Client: The target is a FeoA-like domain protein from a Veillonellaceae bacterium, and the binder is a nanobody.

Target sequence: MEYGAIRGDILSDKLLVTALRPGDKAKVFALNVLNKQHLHKLAVFGILPGTEVEVLQVKPVYVLRIGHTDLALDQEIAQSITFIR

Starting nanobody: QVQLVESGGGLVQPGGSLRLSCAASGIVFSVYDVGWYRQAPGKQRELVARSSSGGSTNYADSVKGRFTISRDNDKSTVYLQMNSLKPEDTAVYYCNIRAGKRIGGSRVESWGQGTQVTVSS

A model of the two together, with the target as the first chain:
């Protein structure tokens, strides 16, 4: 198993963004983003496997804090990222 | 729901001052570019001032030195201090937000209802 992979039958210690609440901190485990341009932008903003993020908002869009940068993500993009606590 | 509420408009004499406010709700303000546009009768809406999520500001040439944009992310509010007002500043002033640091989806943009500024003797 490589970083960035999600198998549908194994999610025991990995979390979707929907399991996180404002104020939670988590590390990015995998990026299962289908659109390569979105994946590139995530990398430019520092969202990579191993990166610690803080969830600032889950509605109306997800907002993550990465270091000193706050980034808004559409629901579909955010839900394509898995995390570990 | 994103909501933008402008206030502070009114009637003022030439040379006077006004301070416009725009309070936002339903967003994490820090990730947005926020700004003020205006539209005078018979003209297209034009940018007046913009404060980026990264902290830079941009002004229309016609207002530089007279208008100052500022933002308070803690209060989710953007301000426009308008000094040395002239009759040509008469317009409806609109608050605008756009996603500055956003990935995915269609363009995110919202407008306020507008507040009238009238500069007349």
């Amino acid at each position: 198993m490589e970083y960035g992979a999600i198998r549908g039958d194994i999610l025991s210690d990995k979390l979707l963004v929907t399991a996180l609440r404002p104020g939670d901190k988590a590390k990015v485990f995998a990026l299962n983003v289908l659109n390569k341009q979105h994946l590139h932008k995530l990398a430019v903003f520092g969202i990579l496997p191993g990166t610690e993020v803080e969830v600032l908002q889950v509605k109306p869009v997800y907002v993550l804090r990465i270091g000193h940068t706050d980034l808004a993500l559409d629901q579909e993009i955010a839900q394509s990222i898995t995390f570990i606590r | 729901q994103v909501q933008l509420v402008e206030s502070g408009g009114g009637l003022v004499q030439p040379g006077g001052s006004l301070r416009l406010s725009c309070a936002a709700s339903g967003i994490v303000f820090s990730v947005y570019d926020v700004g003020w546009y205006r539209q005078a009768p018979g003209k297209q809406r034009e940018l007046v001032a913009r404060s980026s999520s990264g902290g830079s500001t941009n002004y229309a040439d016609s207002v530089k030195g007279r208008f100052t944009i500022s933002r308070d992310n803690d209060k989710s509010t953007v301000y426009l201090q308008m000094n040395s007002l002239k009759p040509e500043d008469t317009a409806v002033y609109y608050c605008n937000i756009r996603a500055g640091k956003r990935i995915g989806g269609s363009r995110v943009e919202s407008w306020g209802q507008g507040t009238q500024v009238t500069v007349s003797s």

What is the site like?

Consultant: It spans the target's helical residues His38, Lys41, Leu42, Phe45 and Ile77, strand residues Leu56, Gln57, Val63 and Asp70 through Leu73, and loop residues Lys59 through Val61 and Asp74. Nanobody numbering is sequential. All structures and binding effects here are computed rather than measured, and may be mistaken.

Client: The first candidate makes substitutions G26Y and V31K in the nanobody's CDR1. Which way does predicted affinity shift?

Consultant: The starting design has no reliable pose, so neither old residue has assignable contacts. Affinity likely drops. The candidate's placement is also uncertain, leaving no structural explanation.

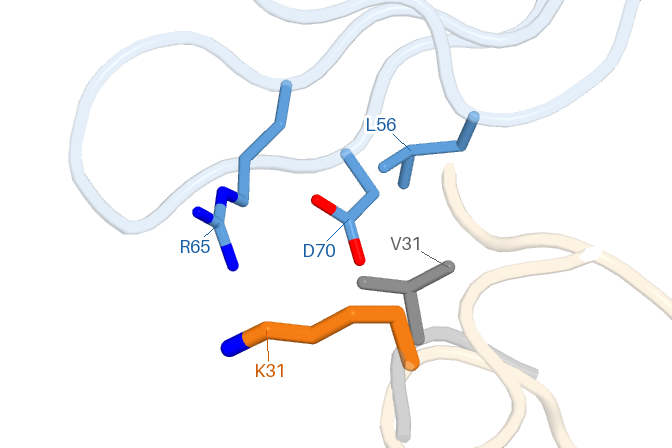
V31K near target Leu56, Arg65 and Asp70, with the old binder laid onto the new pose, the old side chain gray, the new orange and target residues blue. These views use one predicted model apiece and draw its polar contacts as dashes; some don't hold up in repeat predictions, and the text doesn't count them.

Client: Is V31H alone a stronger or weaker predicted binder than the incumbent, our best design so far?

Consultant: Val31 still has no known partners. The prediction is weaker, again without a trustworthy pose to say why.

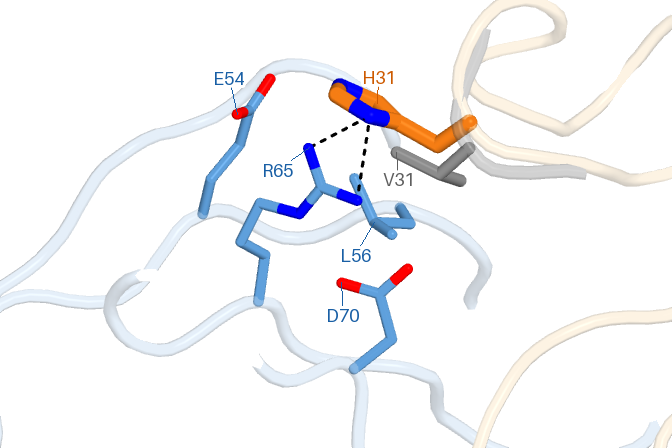
V31H near target Glu54, Leu56, Arg65 and Asp70, with the old binder overlaid on the new pose.

Client: How does K101T, in CDR3, fare?

Consultant: Lys101's contacts are likewise undefined. The candidate is predicted to fare better and becomes the incumbent. A credible pose appears, with Thr101 against the target's Val61, Ala72, Leu73 and Asp74, and hydrogen bonded to that aspartate. A short, partly nonpolar side chain may suit this patch better than a long, charged one.

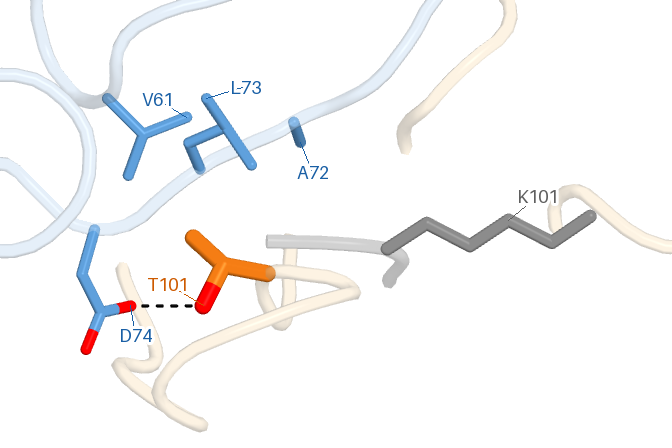
K101T with target Val61, Ala72, Leu73 and Asp74, the old binder overlaid on the new pose.

Client: How does R102V with V108P compare in predicted affinity?

Consultant: In CDR3, Arg102 lies against the target's Phe45 and Leu71 and pairs backbones with its Ala72; Val108 touches target Pro60 and Val61. The candidate is expected to outperform the incumbent, and both substitutions stay. Pro108 keeps the same partners, while Val102 takes over from Thr101 on the target's Val61, Ala72 and Leu73. The nanobody's Ile103 inherits the Leu71 contact and backbone pairing. The loop seems to slide into a better register, though neither substitution can be credited alone.

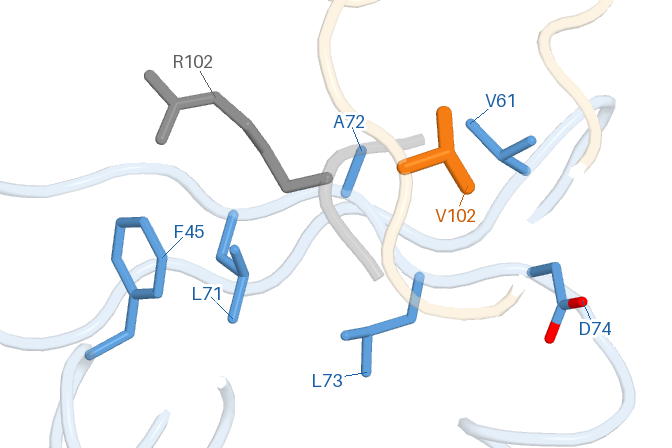
R102V with target Phe45, Val61 and Leu71 through Asp74.

Client: Determine whether S30N, I103A and P108L together retain, exceed or fall short of the incumbent's predicted binding.

Consultant: Ser30 grazes target Asp70, and Pro108 rests on target Pro60 and Val61. Ile103 nestles among the target's His38, Lys41, Leu42, Leu71, Leu73 and Ile77, pairing backbones with its Ala72 and Asp74. The candidate is predicted to fall far short. Asn30 gains a hydrogen bond to Asp70, but Leu108 loses Val61, and Ala103 reaches only His38 and Asp74. Emptying a hydrophobic pocket is a plausible cause, though it is not isolated.

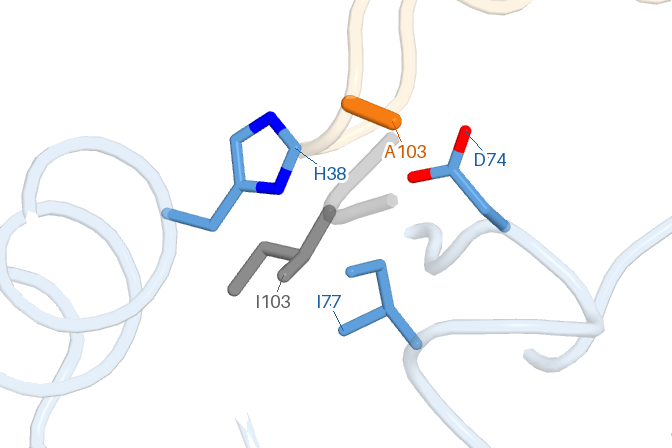
I103A with target His38, Asp74 and Ile77, the old binder overlaid on the new pose.

Client: Do Y32F, I103L and P108I reduce predicted binding?

Consultant: Tyr32, in CDR1, hydrogen bonds to target Gln57; Ile103 and Pro108 sit as just described. Yes, modelled binding falls sharply. Phe32 has no stable contact, Leu103 loses target Leu71, and Ile108 keeps proline's partners. The missing hydroxyl or altered pocket fit could each be responsible.

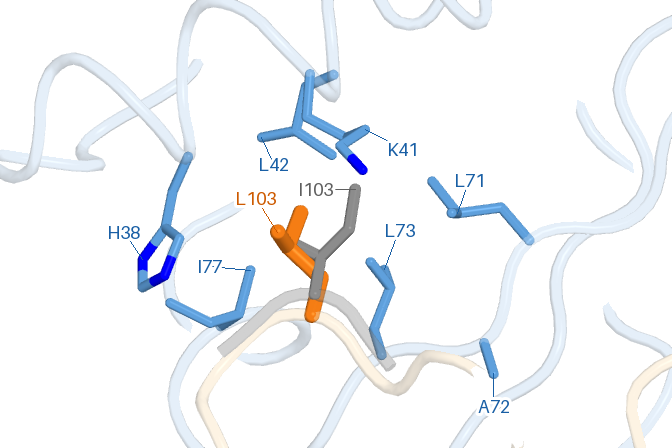
I103L with target His38, Lys41, Leu42, Leu71, Ala72, Leu73 and Ile77.

Client: Predict the direction in which S30Y shifts affinity.

Consultant: Ser30, in CDR1, only brushes target Asp70. Affinity likely moves downward. Tyr30 leans on Asp70 and hydrogen bonds to it and target Arg65, so the contacts do not explain the loss.

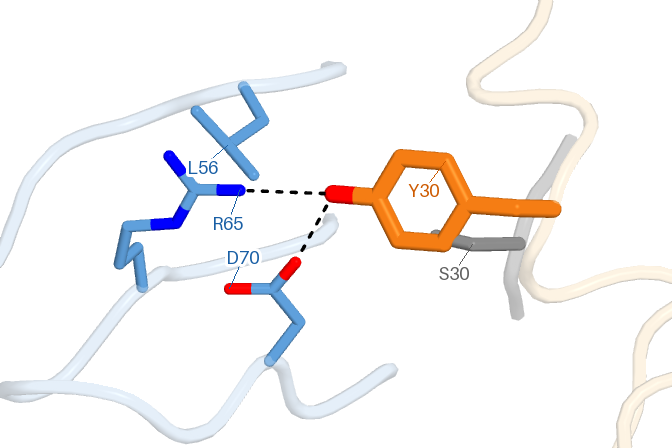
S30Y with target Leu56, Arg65 and Asp70.

Client: Is V28Y with Y32M predicted to be stronger or weaker?

Consultant: Val28 sits on the target's Leu56, Gln57 and Val63, and both its backbone and Tyr32 hydrogen bond to that glutamine. The prediction is weaker. Tyr28 keeps those contacts and adds bonds to target Arg65 and Asp70, but Met32 hardly reaches Gln57. Losing Tyr32's bond may outweigh the additions.

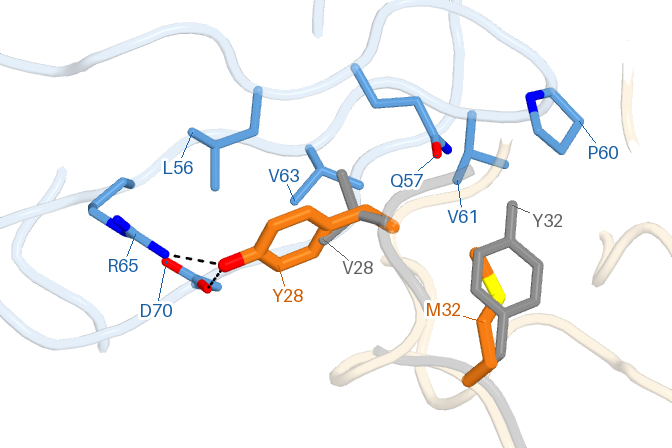
V28Y and Y32M with target Leu56, Gln57, Val63, Arg65 and Asp70.

Client: Briefly, how does A99P fare?

Consultant: Ala99, in CDR3, has no lasting target contact. The candidate fares better in the prediction and is the new incumbent. Pro99 meets target Val61. Its ring adds nonpolar surface and restricts the backbone, which may hold the loop ready for binding.

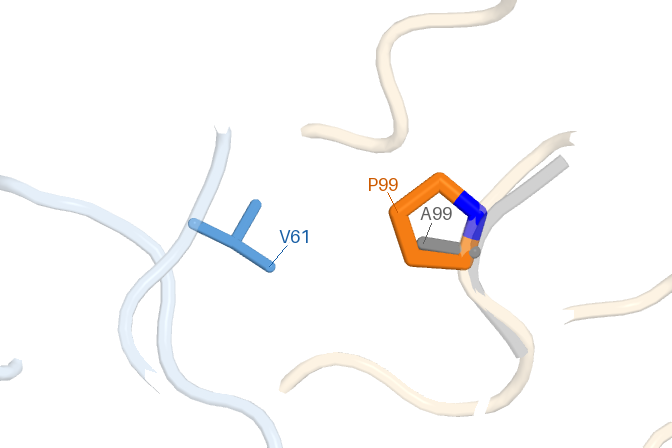
A99P with target Val61.

Client: I would like to know how V28A with P108L compares.

Consultant: Val28 covers the target's Leu56, Gln57 and Val63, and Pro108 its Pro60 and Val61. Predicted affinity falls short of the incumbent's. Ala28 keeps its backbone bond to Gln57 but no longer packs against it, Leu108 makes no stable contact, and the nanobody's Pro99 leaves Val61. Thinner packing in both loops probably contributes.

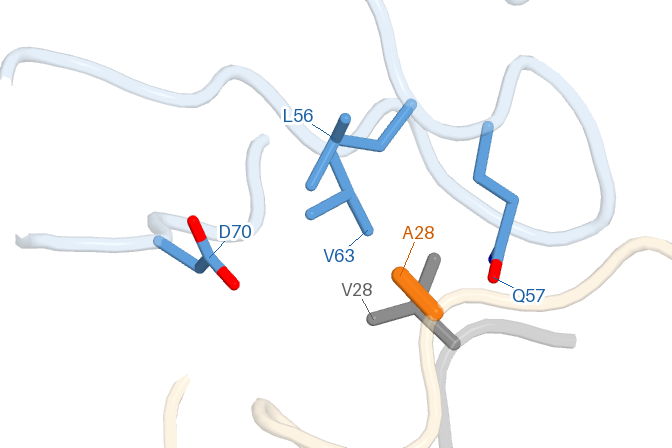
V28A with target Leu56, Gln57, Val63 and Asp70.

Client: Does G54S retain, exceed or fall short of the incumbent's predicted binding?

Consultant: Gly54, in CDR2, makes no consistent target contact. Predicted binding is roughly retained, and the incumbent stays. Ser54 also lies clear of the target, which probably explains the indifference.

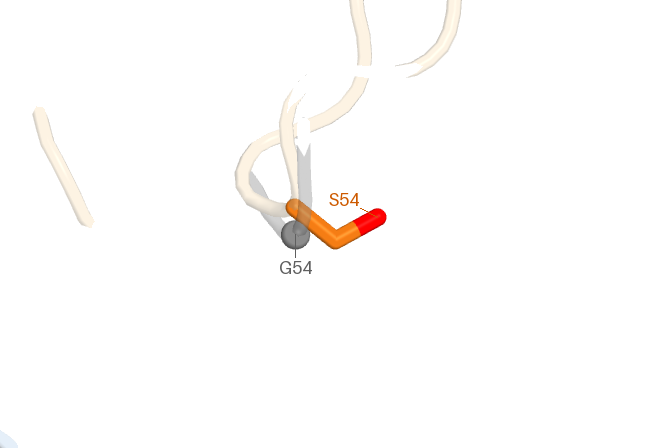
G54S, with no target residue close enough to draw.

Client: Do P99Y and G104N reduce predicted binding?

Consultant: Pro99 touches target Val61, while Gly104 skims the target's His38, Asp74 and Ile77. Yes, the predicted reduction is large, and no dependable pose remains. Losing proline's constraint or glycine's compactness could disrupt CDR3, but this pair cannot separate the two.

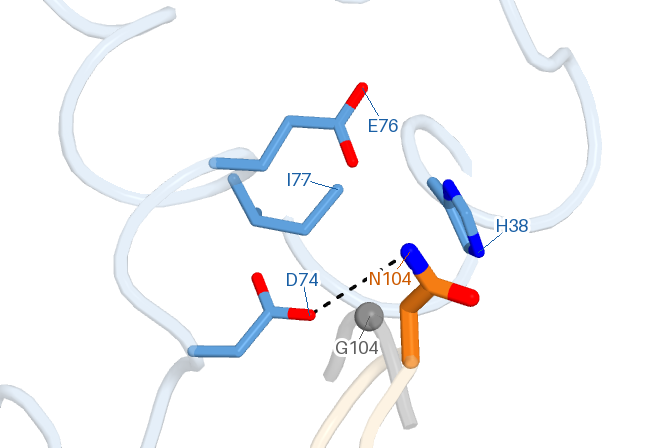
G104N with target His38, Asp74, Glu76 and Ile77.

Client: In which direction does Y32F alone shift predicted affinity?

Consultant: Tyr32 hydrogen bonds to target Gln57. Affinity likely drops steeply. Phe32 touches target Pro60 but cannot make that bond. Only the hydroxyl is removed, so it appears important, consistent with both earlier candidates that replace this tyrosine.

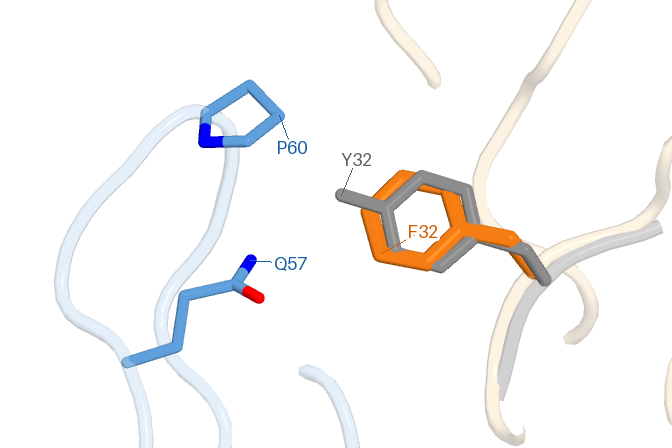
Y32F with target Gln57 and Pro60.

Client: Is I27T a stronger or weaker predicted binder?

Consultant: Ile27, in CDR1, lies against target Gln57. The prediction is much weaker. Thr27 trades that packing for a hydrogen bond to the same residue. Isoleucine's nonpolar bulk may shield the neighboring bonds or support the loop in a way threonine cannot.

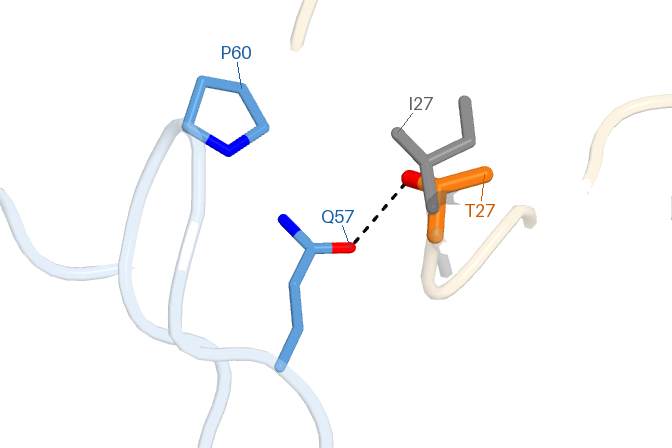
I27T with target Gln57 and Pro60.

Client: How do G26D, V102Y and I103V fare together?

Consultant: Gly26 grazes target Lys59, Val102 rests on the target's Ala72, Leu73 and Asp74, and Ile103 fills the pocket. The candidate is predicted to fare better, and all three carry forward. Asp26 lightly touches target Gln57 and Lys59, perhaps benefiting from the opposite charge. Tyr102 loses Leu73 but gains a backbone hydrogen bond to target Lys41, and Val103 keeps isoleucine's partners. The nanobody's Pro108 leaves target Pro60, while its Thr101 now meets target Phe45 and Leu71 and pairs backbones with Ala72. CDR3 may be better seated, but the credit cannot be divided.

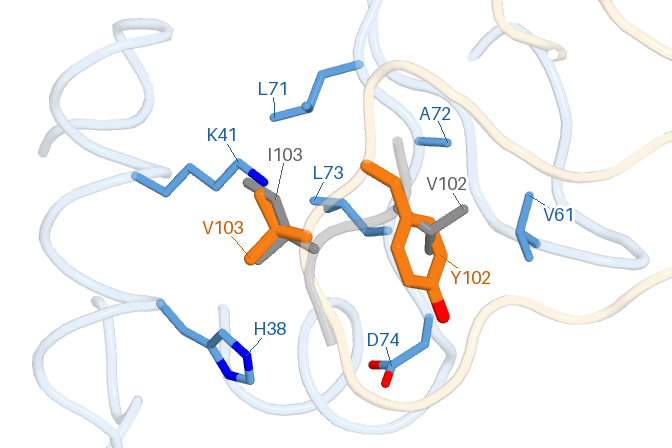
I103V and V102Y with target His38, Lys41, Val61 and Leu71 through Asp74.

Client: How does Y102K compare in predicted affinity?

Consultant: Tyr102 lies on the target's Ala72 and Asp74, with a backbone bond to its Lys41. The candidate is expected to fall short. Lys102 keeps these, adds target Val61 and Leu73, and forms a salt bridge with Asp74. However, the nanobody's Ile27 loses target Gln57, and its Gly104 loses a bond to target His38. Those losses, or the cost of partly burying a charge, may outweigh the bridge.

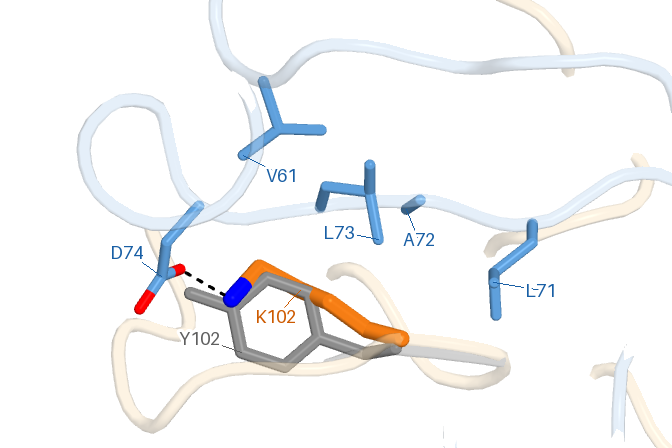
Y102K with target Val61 and Leu71 through Asp74.

Client: Determine whether V103I retains, exceeds or falls short of the incumbent's predicted binding.

Consultant: Val103 occupies the pocket between the target's Leu42, Leu71, Leu73 and Ile77. Predicted binding is about the same, so valine stays. Ile103 additionally reaches target Phe45, while the nanobody's Tyr102 loses its bond to target Lys41. Either beta-branched residue seems to fit, suggesting that the earlier triple's gain owes more to its other substitutions.

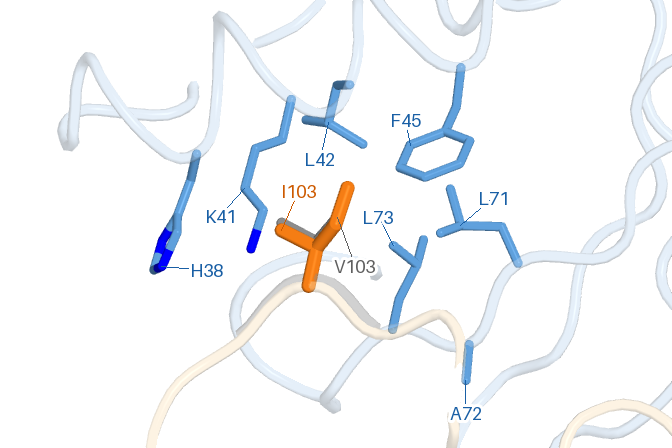
V103I with target His38, Lys41, Leu42, Phe45 and Leu71 through Leu73.

Client: Does G104T reduce predicted binding?

Consultant: Gly104's backbone hydrogen bonds to target His38. Yes, modelled binding falls greatly. Thr104 bonds to His38 and presses on the target's Asp74 and Ile77, but the nanobody's Val103 and Gly105 both lose backbone bonds to Asp74. A side chain here probably pries the loop away, which would also fit the candidate carrying G104N.

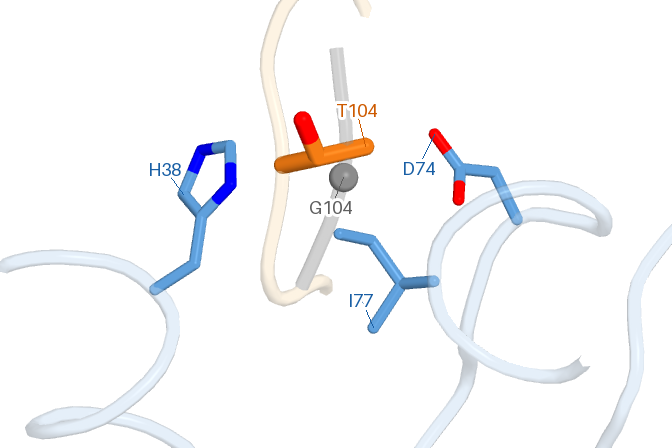
G104T with target His38, Asp74 and Ile77.

Client: Which design is best overall?

Consultant: The incumbent, carrying G26D, A99P, K101T, R102Y, I103V and V108P, is predicted to bind far better than the start, with a confidently modelled interface.

Final sequence: QVQLVESGGGLVQPGGSLRLSCAASDIVFSVYDVGWYRQAPGKQRELVARSSSGGSTNYADSVKGRFTISRDNDKSTVYLQMNSLKPEDTAVYYCNIRPGTYVGGSRPESWGQGTQVTVSS

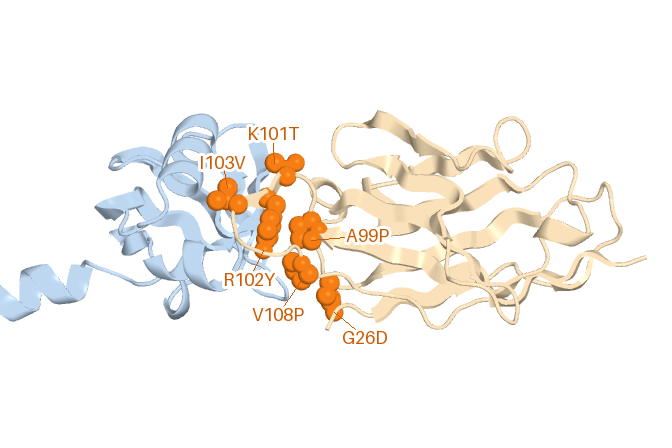
The final complex, with the target pale blue, the binder pale orange and side chains differing from the start as orange spheres.

Client: What does this target want from a binder?

Consultant: The predictions favor two anchors. In CDR3, they favor valine or isoleucine at 103 in the target's hydrophobic pocket, and glycine at 104, apparently preserving backbone bonds to target Ala72 and Asp74. Around these, they prefer threonine at 101, tyrosine over lysine at 102, and proline at 99 beside target Val61. Proline at 108 also features, though never tested alone.

In CDR1, they favor surrounding target Gln57 with nonpolar Ile27, the backbone of Val28 and the hydroxyl of Tyr32, while Val28 covers target Leu56 and Val63.

They weigh against lysine at 101 or 102, a side chain at 104, a small polar residue at 27, losing the hydroxyl at 32 and, less certainly, alanine at 103. Candidates reaching for target Arg65 and Asp70 show no predicted gain, so extra hydrogen bonds appear to matter less than keeping both loops seated.